# Designing a nanobody against fucose mutarotase

The target, isoform 2 of fucose mutarotase: MVALKGVPALLSPELLYALARMGHGDEIVLADLNFPASSICQCGPMEIRADGLGIPQLLEAVLKLLPLDTYVESPAAVMELVPSDKERGLQTPVWTEYESILRRAGCVRALAKIERFEFYERAKKAFAVVATGC

The starting nanobody: EVQLVESGGGLVQAGGSLRLSCAASGFTSDPDLMTWYRQAPGKEREWVAAIFGEDIIVYADSVKGRFTISRDNSKNTVYLQMNSLKPEDTAVYYCNVKTLNSRRRLNSYWGQGTQVTVSS

Co-folded model of the target and the binder:
């Protein structure tokens, strides 16, 4: 018999349900507004809505409930900038925030960066995709 | 046809207790996620307690230690025991049931709600 202690209402029952069902080696995707969450989820992952939440806030909360897999060299990854954005020098300060959150949760490795189409293919195999709308 | 019927609401003084029931019928498979929500006037609907699997239970911080969710599998009924009620618990309480379909989507079903009023 397992009972989680009280959690902030910002963590929805659907997200908590998904986290409780994830096994070792399962992955979860935290998606911003630009990610094709509905299309990807037609391929298998559970689609979870988290409208109104920012990814850093959500990542921090999830890591308190979902331990990182310590046997994987890069337990967390982000989608790489497309070449046109790199040519324009787009900055990604939020990646620094992700790394800080991951480090506080015990991750000593840098974020892996995965090319856009490779990221989509990996996401199709995830347990769930959380669409933040942000 | 899926139906959810809430009962047990009413008027109670602060510090009192109420027990809400949600009777579920018409499901072809066991529900995956059963949640109590509430909505106070002028506020957005918020969840307060959820039960999934056979005995995994979560509570929102605002009700932890005062509310207890439980289920009776033989009657397909979910309960919310509400103790130490406060005026801020005044709301319409809704039962929500989610079932996982073959495409791993959670289909959501709602009851009509039951009013809980806590007077000071």
């Amino acid at each position: 018999m397992v009972a989680l202690k009280g959690v902030p209402a910002l963590l929805s029952p659907e997200l908590l349900y998904a986290l409780a069902r994830m096994g070792h080696g399962d992955e979860i995707v935290l998606a911003d507004l630009n990610f094709p969450a509905s299309s990807i989820c037609q391929c298998g992952p559970m689609e979870i809505r988290a409208d109104g939440l920012g990814i850093p806030q959500l990542l921090e909360a999830v890591l308190k409930l979902l331990p990182l897999d310590t046997y994987v060299e890069s337990p967390a990854a982000v989608m790489e900038l497309v070449p046109s954005d790199k040519e324009r020098g787009l900055q990604t300060p939020v990646w620094t925030e992700y790394e800080s959150i991951l480090r506080r949760a015990g991750c000593v490795r840098a974020l892996a960066k995965i090319e856009r189409f490779e990221f989509y293919e990996r996401a199709k195999k995830a347990f769930a995709v959380v669409a933040t709308g942000c | 046809e899926v139906q959810l019927v809430e009962s047990g609401g009413g008027l109670v003084q602060a510090g009192g207790s109420l027990r809400l029931s949600c009777a579920a019928s018409g499901f072809t498979s066991d529900p995956d996620l059963m949640t109590w929500y509430r909505q106070a006037p002028g506020k957005e609907r918020e969840w307060v307690a959820a039960i999934f699997g056979e005995d995994i239970i979560v509570y929102a911080d605002s009700v932890k230690g005062r509310f207890t969710i439980s289920r009776d599998n033989s009657k397909n009924t979910v309960y919310l025991q509400m103790n130490s009620l406060k005026p801020e618990d005044t709301a319409v309480y809704y039962c929500n049931v989610k079932t996982l379909n073959s495409r791993r989507r959670l289909n959501s079903y709602w009851g009509q709600g039951t009013q809980v009023t806590v007077s000071s």

The site centres on a target helix bearing P13, E14, L16, Y17 and A20, flanked by the N-terminal loop and by residues G44 to I48. The binder's three CDR loops and framework W47 meet the helix. CDR2 also pairs with the backbone of the N-terminal loop, while CDR3 forms salt bridges with target E14 and E47.

Numbering is sequential along each chain, without an antibody scheme. All structures and outcomes here come from computation, not experiment.

## T to W at position 35, L to F at 100, R to N at 103, R to V at 105

How does a larger CDR1 residue fare alongside a less positive CDR3? The variant ranks far lower than the start and cannot be placed reliably. Tryptophan may crowd target P13, where binder T35 sits, and valine cannot reproduce R105's salt bridge with target E47.

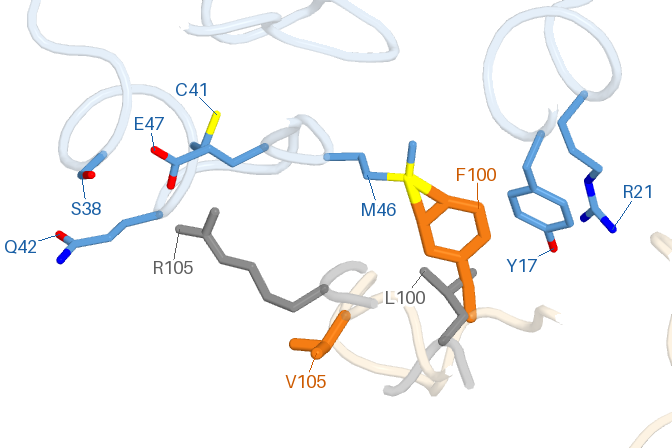
L to F at position 100 and R to V at 105 (old side chains gray, new orange), with target Y17, M46 and E47 (blue). These views use one predicted model apiece and draw its polar contacts as dashes; the discussion ignores those that don't recur across predictions.

## D to Y at position 32, L to Y at 100

What do tyrosines in CDR1 and CDR3 do? They are predicted to be strongly deleterious, leaving no dependable pose. Binder D32 hydrogen-bonds to target Y17 and L100 grazes it, so two added rings may overfill that space.

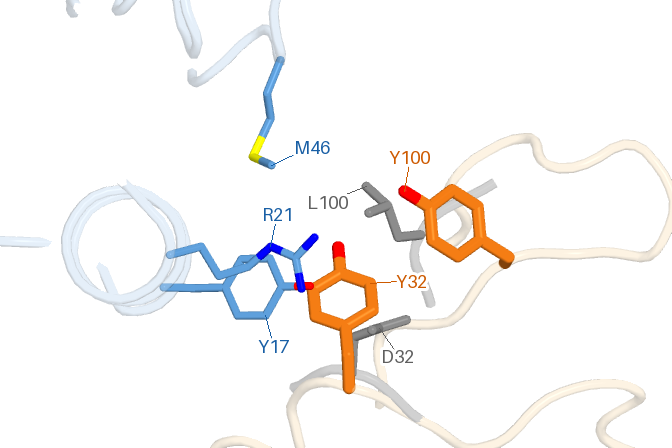
D to Y at position 32 and L to Y at 100, overlaid on the earlier pose, with target Y17, R21 and M46.

## T to N at position 35, F to L at 52

What follows from an amide in CDR1 and leucine in CDR2? The modelled interface deteriorates sharply, and its geometry becomes uncertain. Binder T35 rests on target P13, and F52 covers L16, Y17 and A20, so the pair may loosen the hold on the helix.

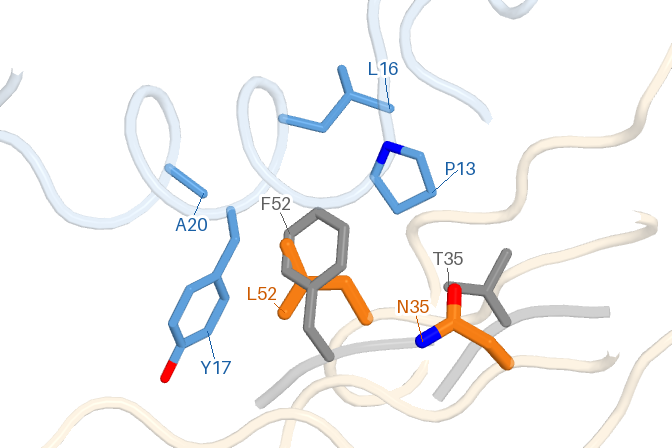
T to N at position 35 and F to L at 52, with target P13, L16, Y17 and A20.

## D to K at position 32, R to G at 104

How does a CDR1 charge reversal combine with glycine in CDR3? It is predicted to be very damaging, with no trustworthy placement. Possible costs are D32's hydrogen bond to target Y17 and R104's bonds to the target backbone at G44 and F127.

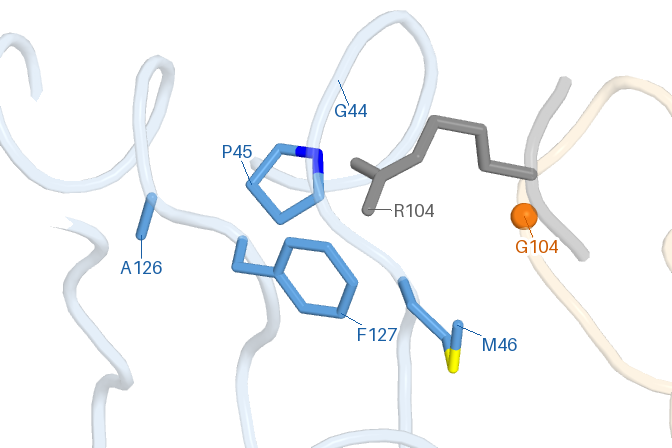
R to G at position 104, with target G44, M46 and F127.

## D to R at position 32, V to S at 58

What about arginine in CDR1 with serine in CDR2? This pair ranks far lower, and its pose is unresolved. Arginine may disturb the bond to target Y17, while polar serine probably suits target L4 and L16 less well than valine does.

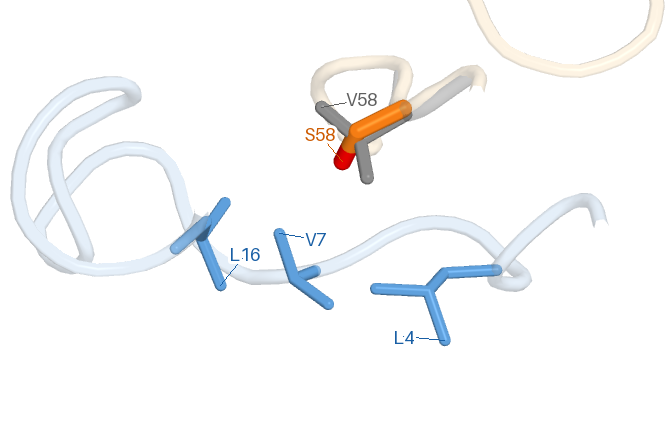
V to S at position 58, overlaid on the earlier pose, with target L4, V7 and L16.

## A to I at position 50, I to T at 57, T to V at 99, L to F at 106

What comes of reshaping CDR2 and CDR3 together? The modelled interface improves, and this becomes the working design. Binder F106 keeps leucine's contacts with target E14 and Y17 and adds M46, plausibly because its ring spans more surface. I50 stays on target P13, while T57 and V99 make no consistent contact.

Elsewhere, binder Y37 gains target P13, L100 gains M46, and V58 moves from L16 to V7. Hydrogen bonds to target V2, L4, Y17 and F127 drop out. Added packing may outweigh these losses, but no single substitution can take the credit.

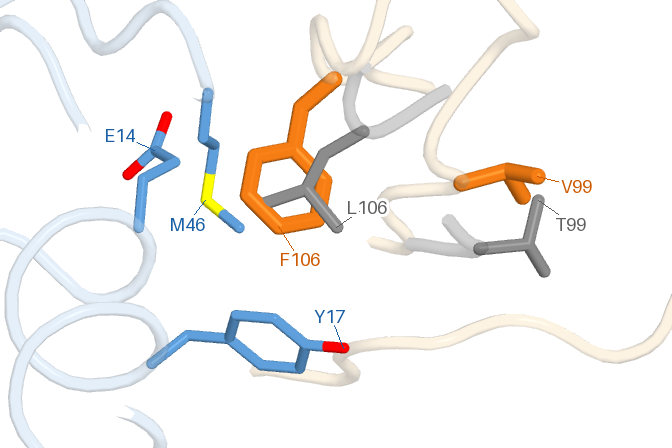
L to F at position 106 and T to V at 99, with target E14, Y17 and M46.

## T to Q at position 35, F to M at 52, V to F at 58, F to Y at 106

How does a step across all three CDRs turn out? It ranks lower than the working design, and the pose shifts. Binder Q35 only brushes target P13, M52 loses A20, F58 trades V7 for L4, and Y106 retains only E14. Thinner packing on the helix is a likely cause.

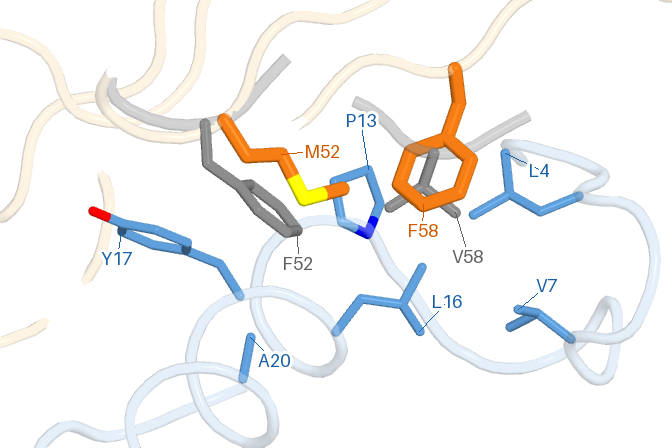
F to M at position 52 and V to F at 58, with target L4, V7, L16 and A20.

## L to Y at position 33, I to Y at 50

What is the effect of tyrosines in CDR1 and CDR2? The modelled interface deteriorates greatly, and no clear pose emerges. Binder L33 and I50 both lie against target P13, where there may be too little room for these rings.

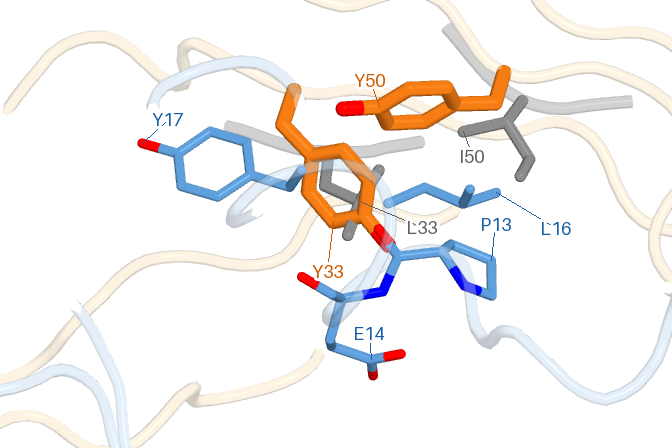
L to Y at position 33 and I to Y at 50, with target P13, E14 and Y17.

## L to R at position 33, R to K at 105

How do these basic residues fare in CDR1 and CDR3? They are predicted to be highly deleterious, and the binder's placement is uncertain. Arginine may bury a charge against target P13 and Y17, while the shorter lysine may alter the salt bridge to target E47.

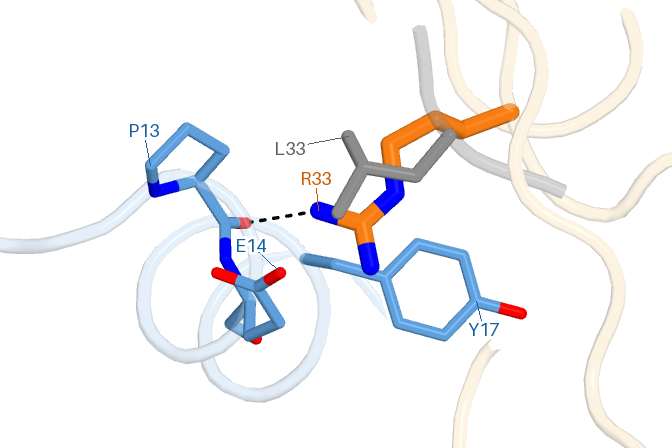
L to R at position 33, with target P13, E14 and Y17.

## L to P at position 100, R to Y at 104

What do proline and tyrosine bring to CDR3? The variant ranks lower. Binder P100 loses target M46, and Y104 merely skims G44 to E47, where arginine makes hydrogen bonds to the backbone. D32 regains its bond to target Y17, apparently without compensating.

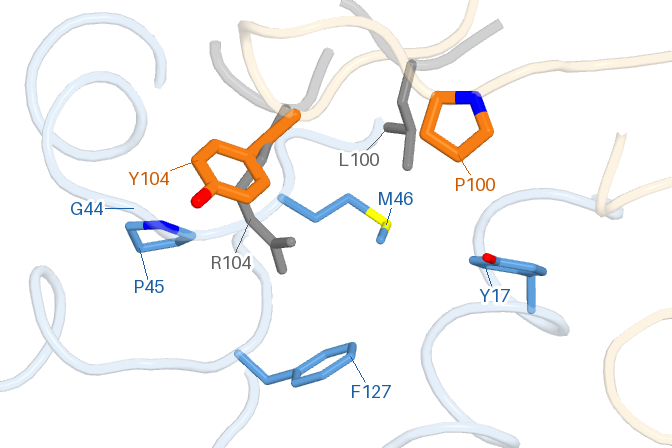
L to P at position 100 and R to Y at 104, with target Y17, G44 and M46.

## V to L at position 58, F to K at 106

What happens with a longer CDR2 side chain and a new CDR3 charge? The step is predicted to be severely damaging and yields no reliable pose. Lysine probably replaces the ring poorly against target Y17 and M46, despite nearby E14, and leucine may fit differently at target V7.

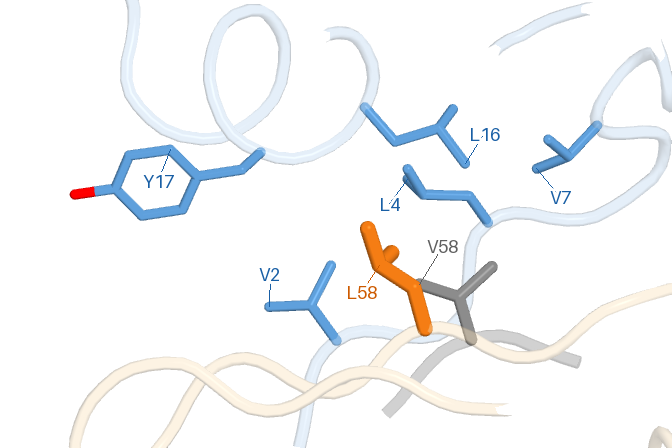
V to L at position 58, with target L4, V7 and L16.

## L to M at position 33, F to L at 52, L to D at 100, F to L at 106

How does the binder respond to methionine, an acid and fewer rings? The modelled interface deteriorates. Binder D100 gains a hydrogen bond to target Y17 and a salt bridge with R21, but leaves M46. M33 and L106 lose target E14, and L52 keeps only Y17. The new polar contacts seem not to repay the lost packing.

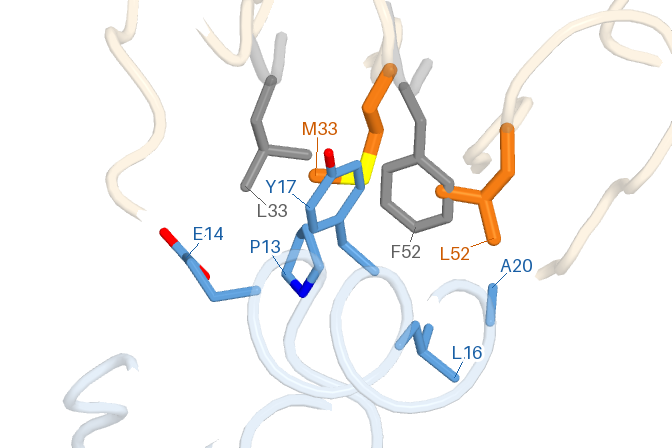
L to M at position 33 and F to L at 52, with target P13, E14, L16 and Y17.

## F to W at position 52, L to V at 100, R to S at 104, R to H at 105

Where does a larger CDR2 ring with shorter CDR3 side chains rank? It ranks lower. Binder W52 touches the same helix residues as phenylalanine, which suggests the cost lies in CDR3. There V100 loses target M46, S104 loses the backbone bonds, and H105 loses the salt bridge to target E47.

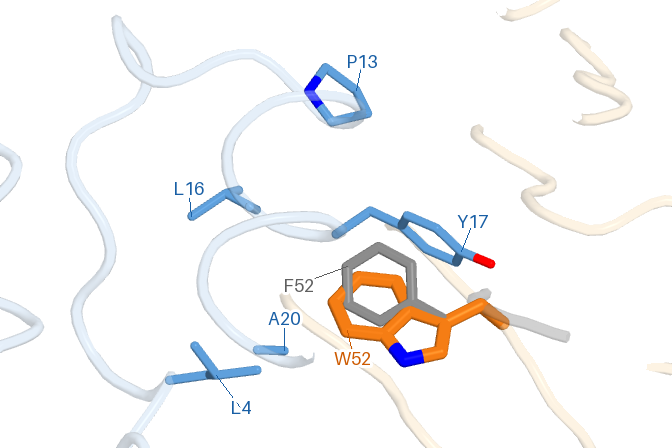
F to W at position 52, with target L16, Y17 and A20.

## F to E at position 52, K to H at 98

What results from making CDR2 and CDR3 more negative? The step is predicted to be roughly neutral and is not carried forward. Binder E52 gives up target L16 and A20 but forms a salt bridge with R21, perhaps an even trade. H98 holds target E14 by a hydrogen bond in place of a salt bridge.

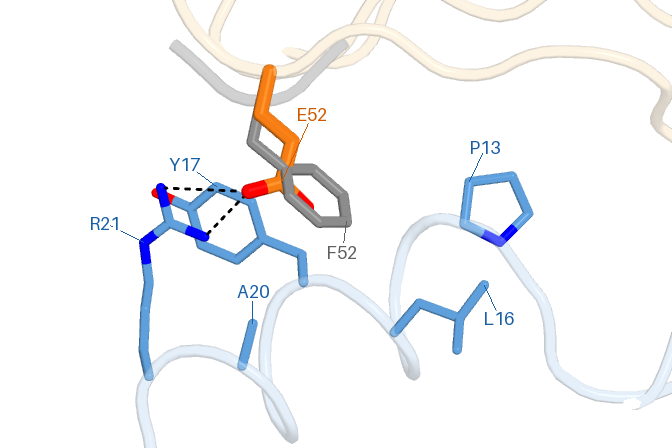
F to E at position 52, with target L16, Y17, A20 and R21.

## L to V at position 33, R to K at 104

How do conservative substitutions in CDR1 and CDR3 fare? They are predicted to be beneficial, and both enter the working design. Binder V33 keeps target P13 and Y17 but releases E14. K104 preserves arginine's contacts with target G44, M46 and E47 and adds P45, which may indicate a closer fit.

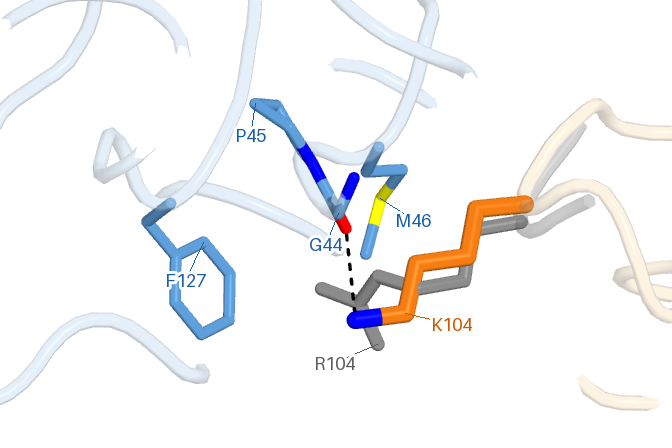
R to K at position 104, with target G44, P45 and M46.

## V to L at position 33, F to L at 106

What if both starting leucines return? The design ranks lower. Binder L33 recovers target E14, but L106 loses M46 and F52 loses L16. This fits a useful role for the ring at 106, without isolating it.

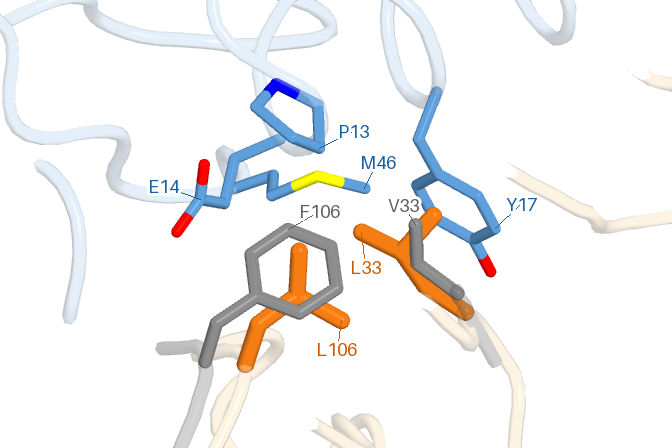
V to L at position 33 and F to L at 106, with target E14, Y17 and M46.

## I to A at position 50, L to A at 100, R to E at 103, N to T at 107

What do smaller side chains and a charge reversal do in CDR2 and CDR3? The modelled interface deteriorates markedly, leaving the pose in doubt. The alanines probably sacrifice packing against target P13 and M46. Binder R103 and N107 make little or no contact, so contacts do not explain their part.

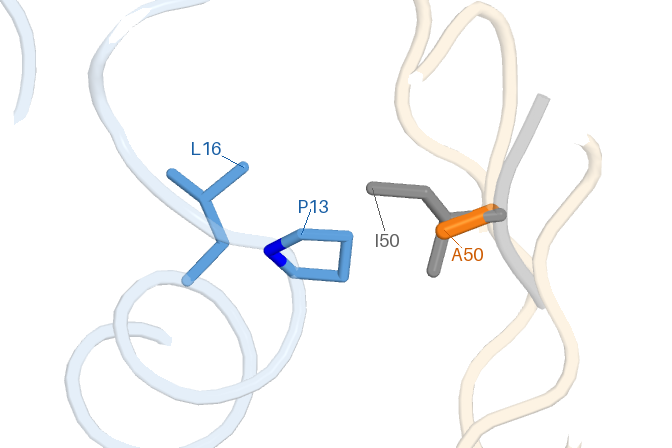
I to A at position 50, with target P13 and L16.

## F to L at position 52, K to S at 98

How does leucine in CDR2 combine with serine in CDR3? The pair ranks higher and is kept. Binder L52 holds target L16 and Y17 but not A20, and S98 replaces the salt bridge to target E14 with a hydrogen bond. Although binder W47 loses target L16, D32 bonds to Y17 again, D55 pairs with the V2 backbone and I56 meets L4. The smaller side chains may let their neighbours settle. Leucine at 52 also appears in two lower-ranking variants, so its companions seem to matter.

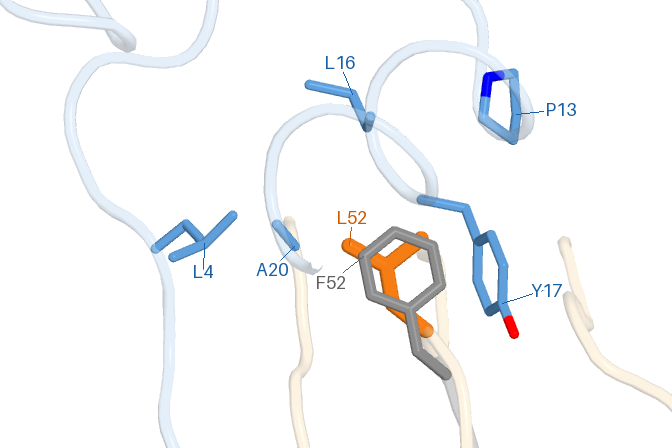
F to L at position 52, with target L4, L16, Y17 and A20.

## The final design and what the target wants

The best design overall: EVQLVESGGGLVQAGGSLRLSCAASGFTSDPDVMTWYRQAPGKEREWVAIILGEDITVYADSVKGRFTISRDNSKNTVYLQMNSLKPEDTAVYYCNVSVLNSRKRFNSYWGQGTQVTVSS

It carries V33, I50, L52, T57, S98, V99, K104 and F106, ranks far higher than the start, and has a confidently predicted interface.

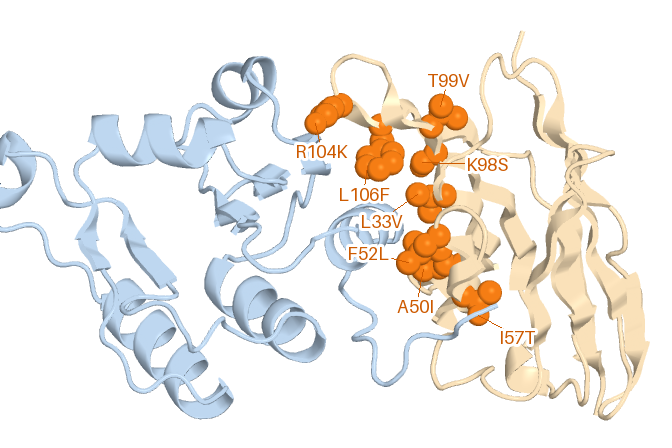
The final complex, with the target pale blue, the binder pale orange and side chains that differ from the start as orange spheres.

The predictions favor compact binder residues, V33, T35 and I50, around target P13, supported by framework Y37 and W47. Binder D32 and S98 supply hydrogen bonds to target Y17 and E14, and a salt bridge to E14 appears dispensable. Position 52 is more permissive, taking leucine, phenylalanine or glutamate in suitable company.

On one flank, the models favor hydrophobic L100 and F106 against target M46, a long basic residue at 104 along G44 to E47, and R105 paired with target E47. On the other, binder D55 and T57 make backbone bonds to the target's N-terminal loop in the final model, with V58 against target L4 and V7.

The predictions disfavor bulky or charged residues around target P13, replacing binder D32 or V58, and giving up CDR3's hold on target M46 and E47. Every step combines substitutions, so these preferences for individual positions remain inferences.